Editing a nanobody against GldH

The target was GldH, a gliding motility lipoprotein from Bacteroidota, or possibly one domain of it. The site was a surface of beta strands and neighbouring loops.

Target sequence: MRVAYSFILISFLLVSCEEEIGKLDLTQKKSGEISFDLEKHREVKIWTNIDVEYKEKPLFVFDFEFYKGKEFLLKGGTDPLVTTNNKDESVTTKDGITHWKFYGKLDGNFIPKTDGNYTFKVAFIKNNLPDLKINKAEVVFVK

Starting nanobody: QVQLQESGGGLVQPGGSLRLSCAASGTDFSLYAMGWYRQAPGKERELVASIFGSGRTAYAESVEGRFTISRDNVKNTLYLQMNSLKPEDTAMYYCRDFDHDSWGQGTQVTVSS

Predicted structure:
């Protein structure tokens, strides 16, 4: 009884990990937007969940716009197929079809300069390939 | 408002080279994610090259190793260097600023013997 209580409480207090605060599913959409209440100086990192099948490697762009209220703050694009610290990654090729999936950190971050409500707009741009199948394309926000 | 104008297209023999330019005009043009598209007769426009704010570039597999996208911040000009051209590269070529969904009018590239 005492050991189970103390162990569970210590595990919660000792797990100071990054928290997912929101997610945009762009698997079947060209764009999305999401808003959060953020705290001054608390960094937001951006990750992506990718699950794709292809014969010819696709060309992807995530194009971000960042706002506080109506105020434009920042824009920029990144390649969601070039990430760091990839997790749950698998790459298999069978009959000329590559199946590639991963959870990886996108280049860049966002650090709020003031407390408030922030809006993130993301456009998903890709070339047209006859054998491309997108099973998952998500943008994940982590603080 | 950003306006985009392509130039540098033309007729070239297989194996030849061309350099396309995309001049940006208007206020507040900056280093955004930009790209080159092409549209062959009877086909949809397709993205063939991208350049990002970091300076990183990415290419469609069909043009990788032959095409190079670049940017001149002093001239506010995006370039596409096209080498080892093939008949299948024949298309109208367009530049695009992804953030403003702005397009140029296009420049024709024709590769034929």

Residues are numbered sequentially along each chain, not by an antibody scheme. Every structure and outcome here was computed, so the effects on binding are plausible estimates rather than measurements.

The target's strands presented hydrophobic V61 and I125, charged D63, E65 and K75, and the stretch G76, G77, T78. At the start, the binder's F52 and F98 both lay against target V61, and its Y32 and D99 met K75. Binder R56 formed a salt bridge with target D79, while the framework reached the loops bearing target E56, L59 and N128. Each mutant was made from, and compared with, the best design so far, called the template.

1. The first mutant combined A33I in CDR1 with F98Y in CDR3. The alanine had grazed target V61, D63 and G77, and the phenylalanine had rested on V61 and I125. The result was a predicted loss. I33 pressed more closely on the same neighbours, but Y98 lost V61, and binder R56 switched its salt bridge from target D79 to D107. Added bulk may have shifted the binder, though neither edit was isolated.

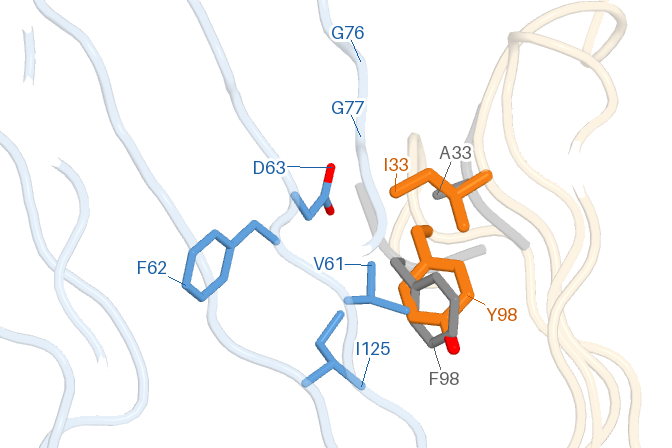
A33I and F98Y near target V61, D63, G77 and I125, with old side chains in gray, new ones in orange and target residues in blue. The close-ups each come from a single predicted structure, whose polar contacts are dashed; the description keeps to bonds found in a majority of the models.

2. Next came L31N and Y32L, both in CDR1. The leucine had made no steady contact, while the tyrosine had leaned on target K75. This mutant was predicted to bind better and became the template. Neither new residue touched the target consistently, so the contacts did not explain the gain. Possibly a polar side chain suited an exposed position 31.

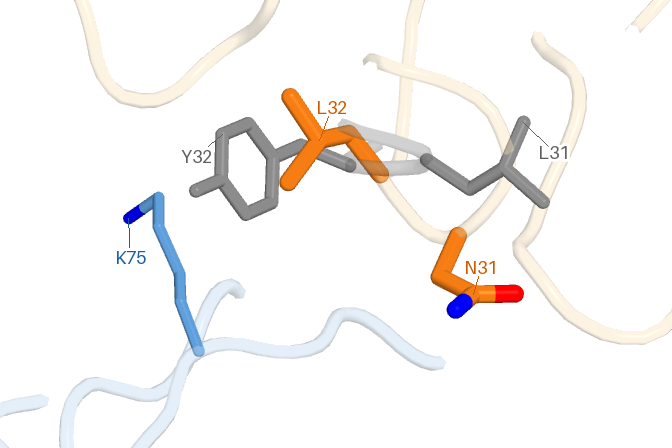
L31N and Y32L beside target K75.

3. N31T replaced an asparagine with no steady partner, and Y59L replaced a CDR2 tyrosine that brushed target L59. Predicted binding was about the same, and the template stayed. T31 lightly touched target K75 and G76, the new leucine remained peripheral, and binder E44 lost its hydrogen bond to target N128. These small changes may have offset one another.

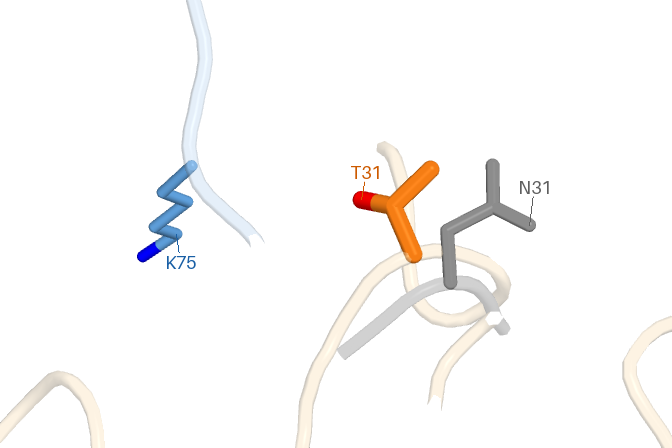
N31T beside target K75.

4. F98R and D99N changed adjacent CDR3 residues, which had contacted target V61 and I125, and K75, respectively. A large predicted loss followed. The mutant could not be placed reliably on the target, leaving no contacts to read. A charged arginine would plausibly suit that hydrophobic patch poorly, but the second edit might have contributed.

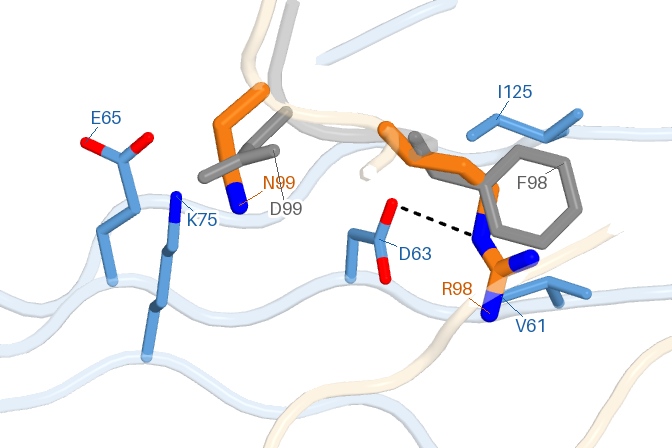
F98R and D99N among target V61, D63, E65, K75 and I125.

5. D99G alone removed the side chain that had lain against target K75. It brought a predicted gain and was carried forward. The glycine only skimmed target D63 and I125. In the starting design, the aspartate had been close to the target's acidic D63 and E65, so removing it may have eased repulsion. Glycine may also have let the loop settle closer.

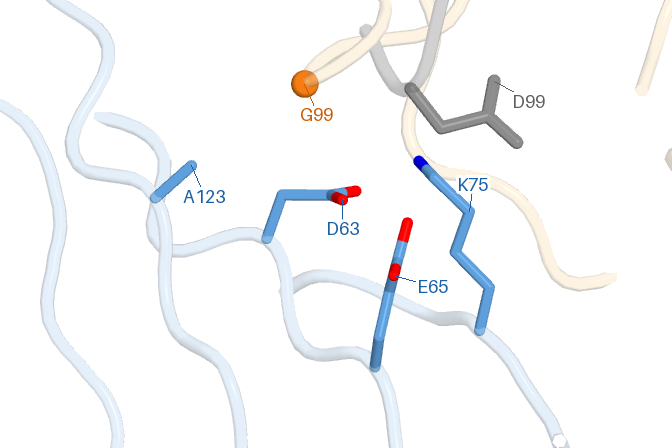
D99G near target D63, E65, K75 and A123.

6. L32Y restored the original tyrosine in place of a leucine that by now touched target K75, and Y59M replaced the ring at the edge of target L59. Predicted binding improved, making this the template. Y32 lay on K75, and the methionine's contact stayed marginal. An aromatic ring can cradle a lysine side chain, but these similar contacts did not reveal which edit helped.

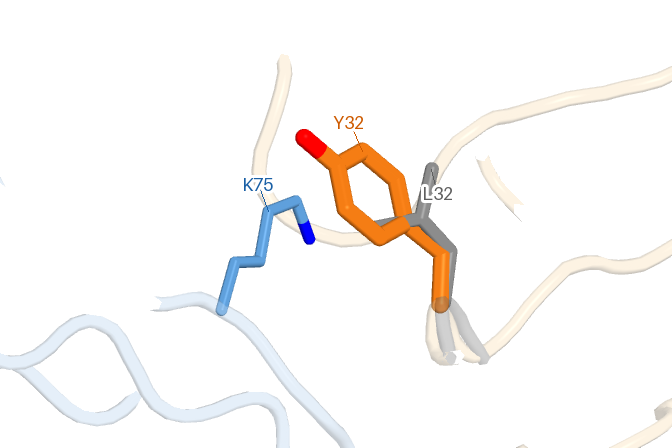
L32Y beside target K75.

7. S50W and F98W introduced two tryptophans. The CDR2 serine had just reached target V61. F98 now contacted target V61, D63 and I125, with a backbone hydrogen bond to K75. The mutant was predicted to bind far worse. No dependable binding arrangement emerged, perhaps because the space around V61 could not hold such large rings.

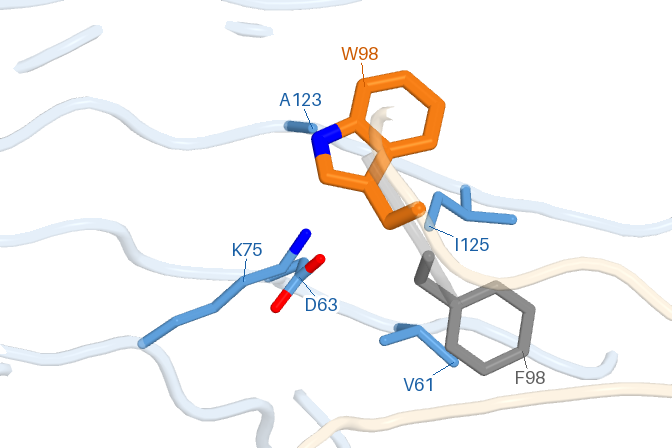
F98W near target V61, D63, K75, A123 and I125.

8. R56L changed the CDR2 arginine resting on target V82, and F98Y added a hydroxyl to the ring over target V61, D63 and I125. The predicted loss was large. Yet both residues kept their partners, including the backbone bond to K75, so the contacts offered no explanation. One possibility was a cost for burying the hydroxyl, consistent with the earlier mutant carrying F98Y.

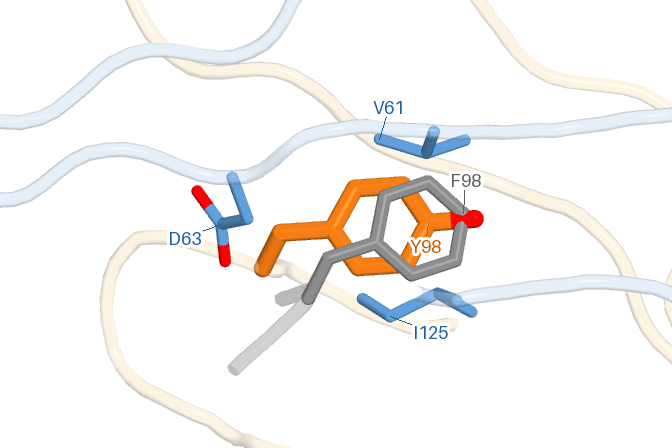
F98Y near target V61, D63 and I125.

9. Y32F removed the hydroxyl from the ring on target K75. F52V shrank the CDR2 residue spanning target V61, G77, T78 and D79. Predicted binding fell sharply. F32 still met K75, but V52 no longer reached D79. Glycine leaves the target's backbone exposed at G77, and a flat ring probably covered it better than valine, although Y32F could also have mattered.

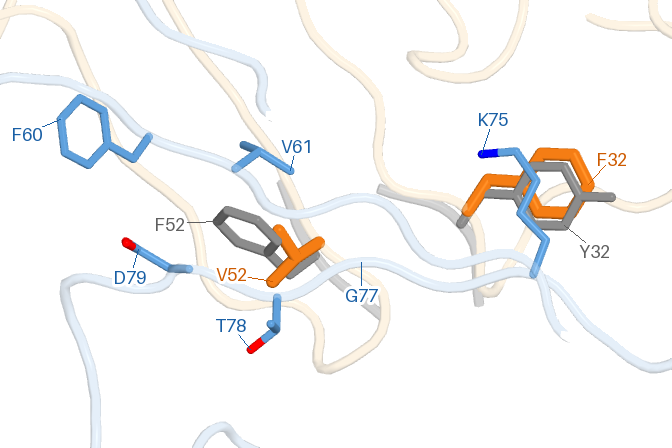
F52V and Y32F near target V61, K75, G77, T78 and D79.

10. S50L enlarged the serine bordering target V61, while F52A removed the ring covering V61 and G77 through D79. This gave another large predicted loss, and the binder's position became uncertain. Leucine apparently could not make up for the missing ring, and may itself have crowded the interface.

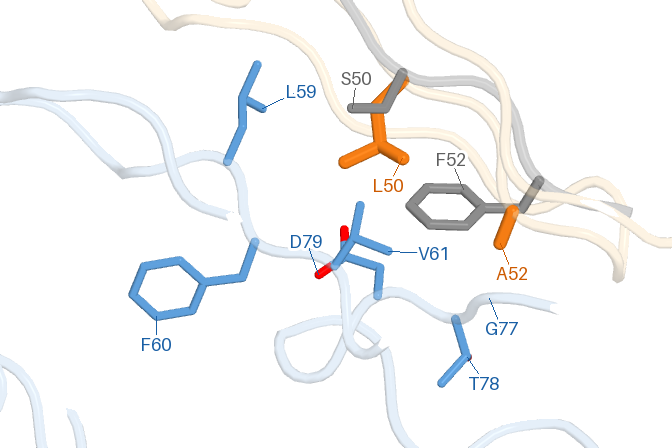
F52A and S50L near target L59, V61, G77, T78 and D79.

11. In CDR1, Y32Q replaced the ring on target K75, and A33L enlarged the alanine now sitting against target G77. The pair was predicted to bind much worse. Q32 had no steady partner, and L33 met V61 and D63 instead of G77. In the framework, binder L47 lost target N127, and a backbone hydrogen bond to target E56 passed from binder E61 to S62. The leucine may have nudged the whole binder out of register.

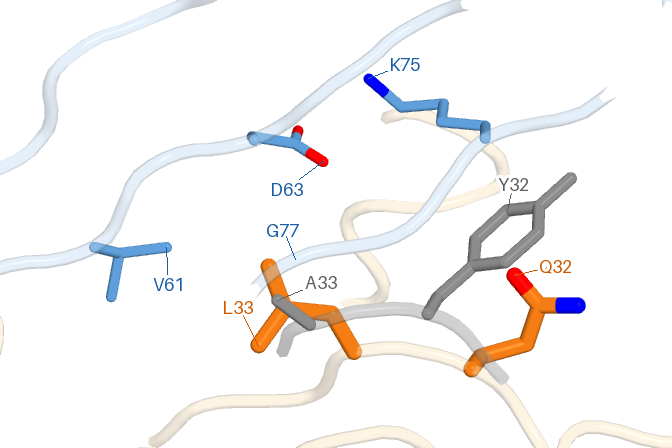
A33L and Y32Q near target V61, D63, K75 and G77.

12. M59Y put tyrosine back at the fringe of target L59, and G99Y replaced the glycine that skimmed target D63, A123 and I125. The outcome was a large predicted loss. The restored tyrosine remained peripheral, while Y99 pressed on D63 and K75. Binder D97 moved away from target D63 and lost a salt bridge it had formed with K75, suggesting that the new ring at 99 disturbed CDR3.

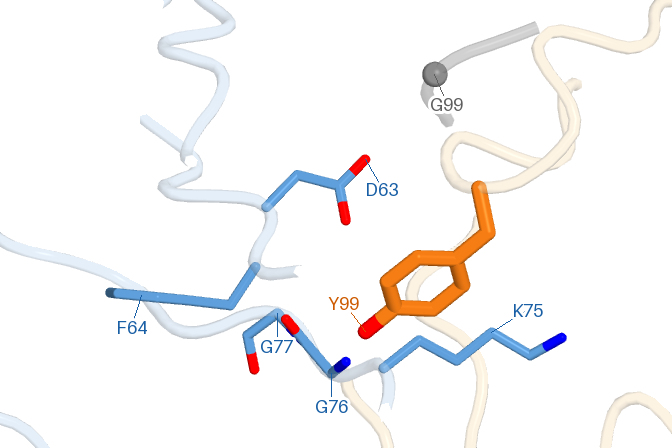
G99Y near target D63, K75, G76 and G77, with the old binder laid onto the new pose.

13. R56Y alone exchanged the arginine on target V82 for an aromatic residue. Predicted binding was essentially unchanged, and the arginine was retained. The tyrosine contacted both V82 and D79. A positive charge therefore seemed unnecessary here, perhaps because either long side chain could cover V82.

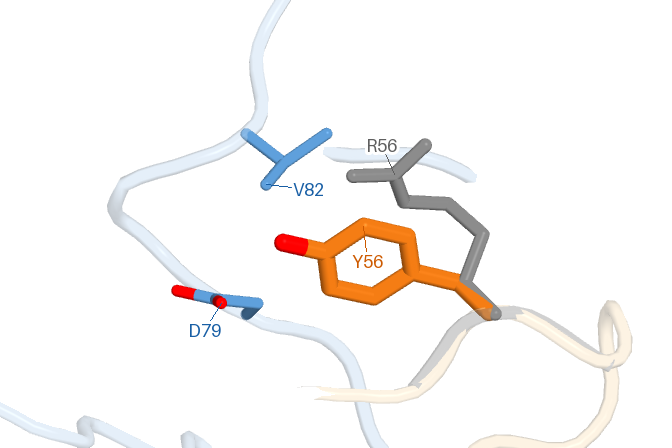
R56Y beside target D79 and V82.

14. N31D charged an asparagine that now grazed target K75, G76 and G77, and G99Y again replaced the glycine near target D63, A123 and I125. This mutant was predicted to bind far worse. D31 found no steady partner, and Y99 lay against target F72 and K75. Binder Y32 and D97 both lost K75, while S62 gained a backbone bond to target E56. The repeated loss of the salt bridge pointed toward bulk at 99, without clearing N31D.

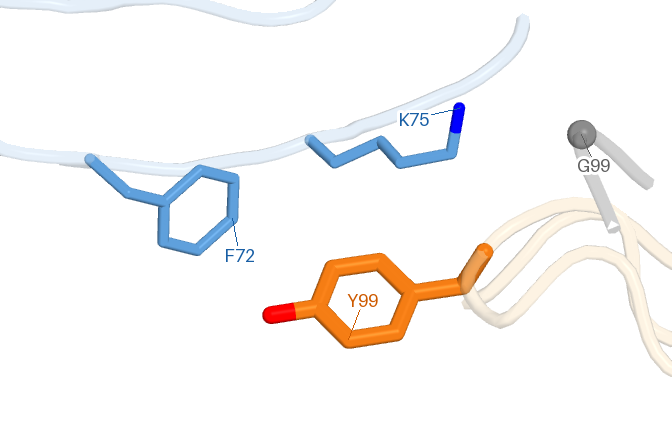
G99Y near target F72 and K75, with the old binder laid onto the new pose.

15. M59V shortened the binder side chain that brushed target L59. There was no clear predicted change, and methionine stayed. Valine made the same glancing contact, suggesting that this position tolerated different aliphatic shapes.

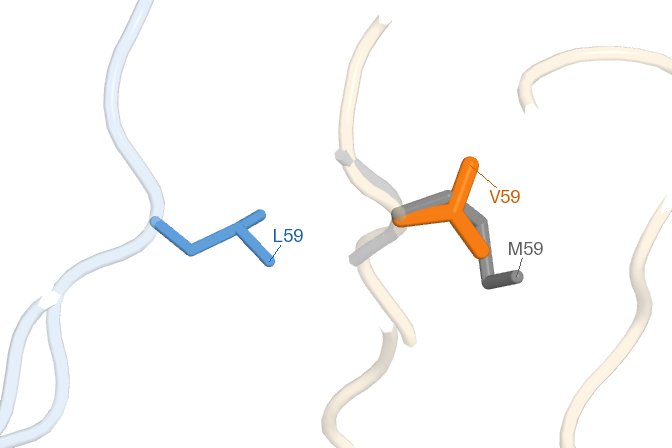
M59V beside target L59.

16. N31V replaced the asparagine grazing target K75 through G77, and Y32F again trimmed the tyrosine on K75. Predicted binding dropped steeply. V31 had no consistent contact, while F32 kept K75. Such modest changes hardly explained the size of the loss, though the polar groups of the old residues may have supported the loop or favored contact with water.

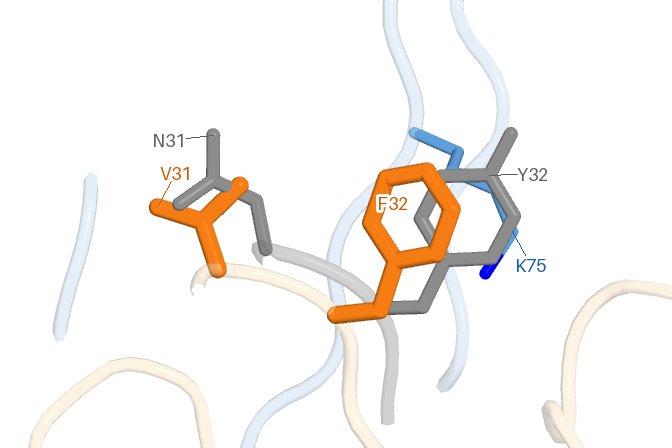
Y32F and N31V beside target K75.

17. F52V replaced the ring across target V61, G77, T78 and D79, and R56Q replaced the arginine on target V82. The mutant showed a large predicted loss. Q56 kept V82, and binder G53 gained a backbone-to-backbone hydrogen bond with target G77, but V52 again fell short of D79. The new bond apparently could not compensate, and the missing ring was the likelier, though unisolated, cause.

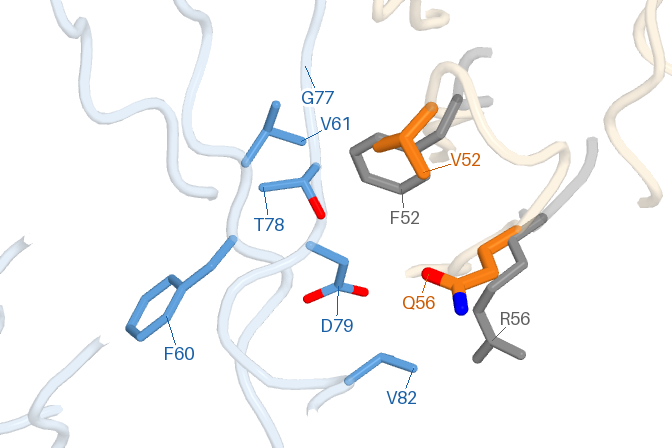
F52V and R56Q near target V61, G77, T78, D79 and V82.

The best design overall was mutant 6, which differed from the start by L31N, Y59M and D99G. It was predicted to bind far better than the starting nanobody, with a confidently modelled interface.

Final sequence: QVQLQESGGGLVQPGGSLRLSCAASGTDFSNYAMGWYRQAPGKERELVASIFGSGRTAMAESVEGRFTISRDNVKNTLYLQMNSLKPEDTAMYYCRDFGHDSWGQGTQVTVSS

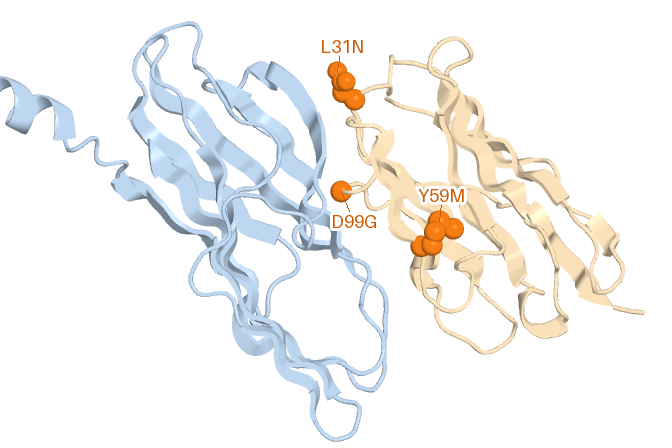
The whole final complex, with the target in pale blue, the binder in pale orange and side chains that differ from the start as orange spheres.

For this target, the predictions favored two phenylalanines flanking its V61: binder F52 across G77 to D79, and binder F98 reaching I125. Target K75 was the other focus, met by the binder's Y32 and H100, a salt bridge from D97 and the backbone of F98. Framework residues E44, L47 and E61, which were never edited, held the target's loops.

Around these contacts, the predictions favored small binder residues: alanine at 33, serine at 50 and glycine at 99, the only edit to give a predicted gain by itself. A neutral polar residue appeared to suit 31, while 56 accepted arginine or tyrosine and 59 accepted methionine or valine. They argued against aspartate at 99, bulk at 33, 50 or 99, shrinking F52, and replacing F98 or trimming the hydroxyl from Y32. Most of those cautions came from paired edits, so the cost of each one alone remained uncertain.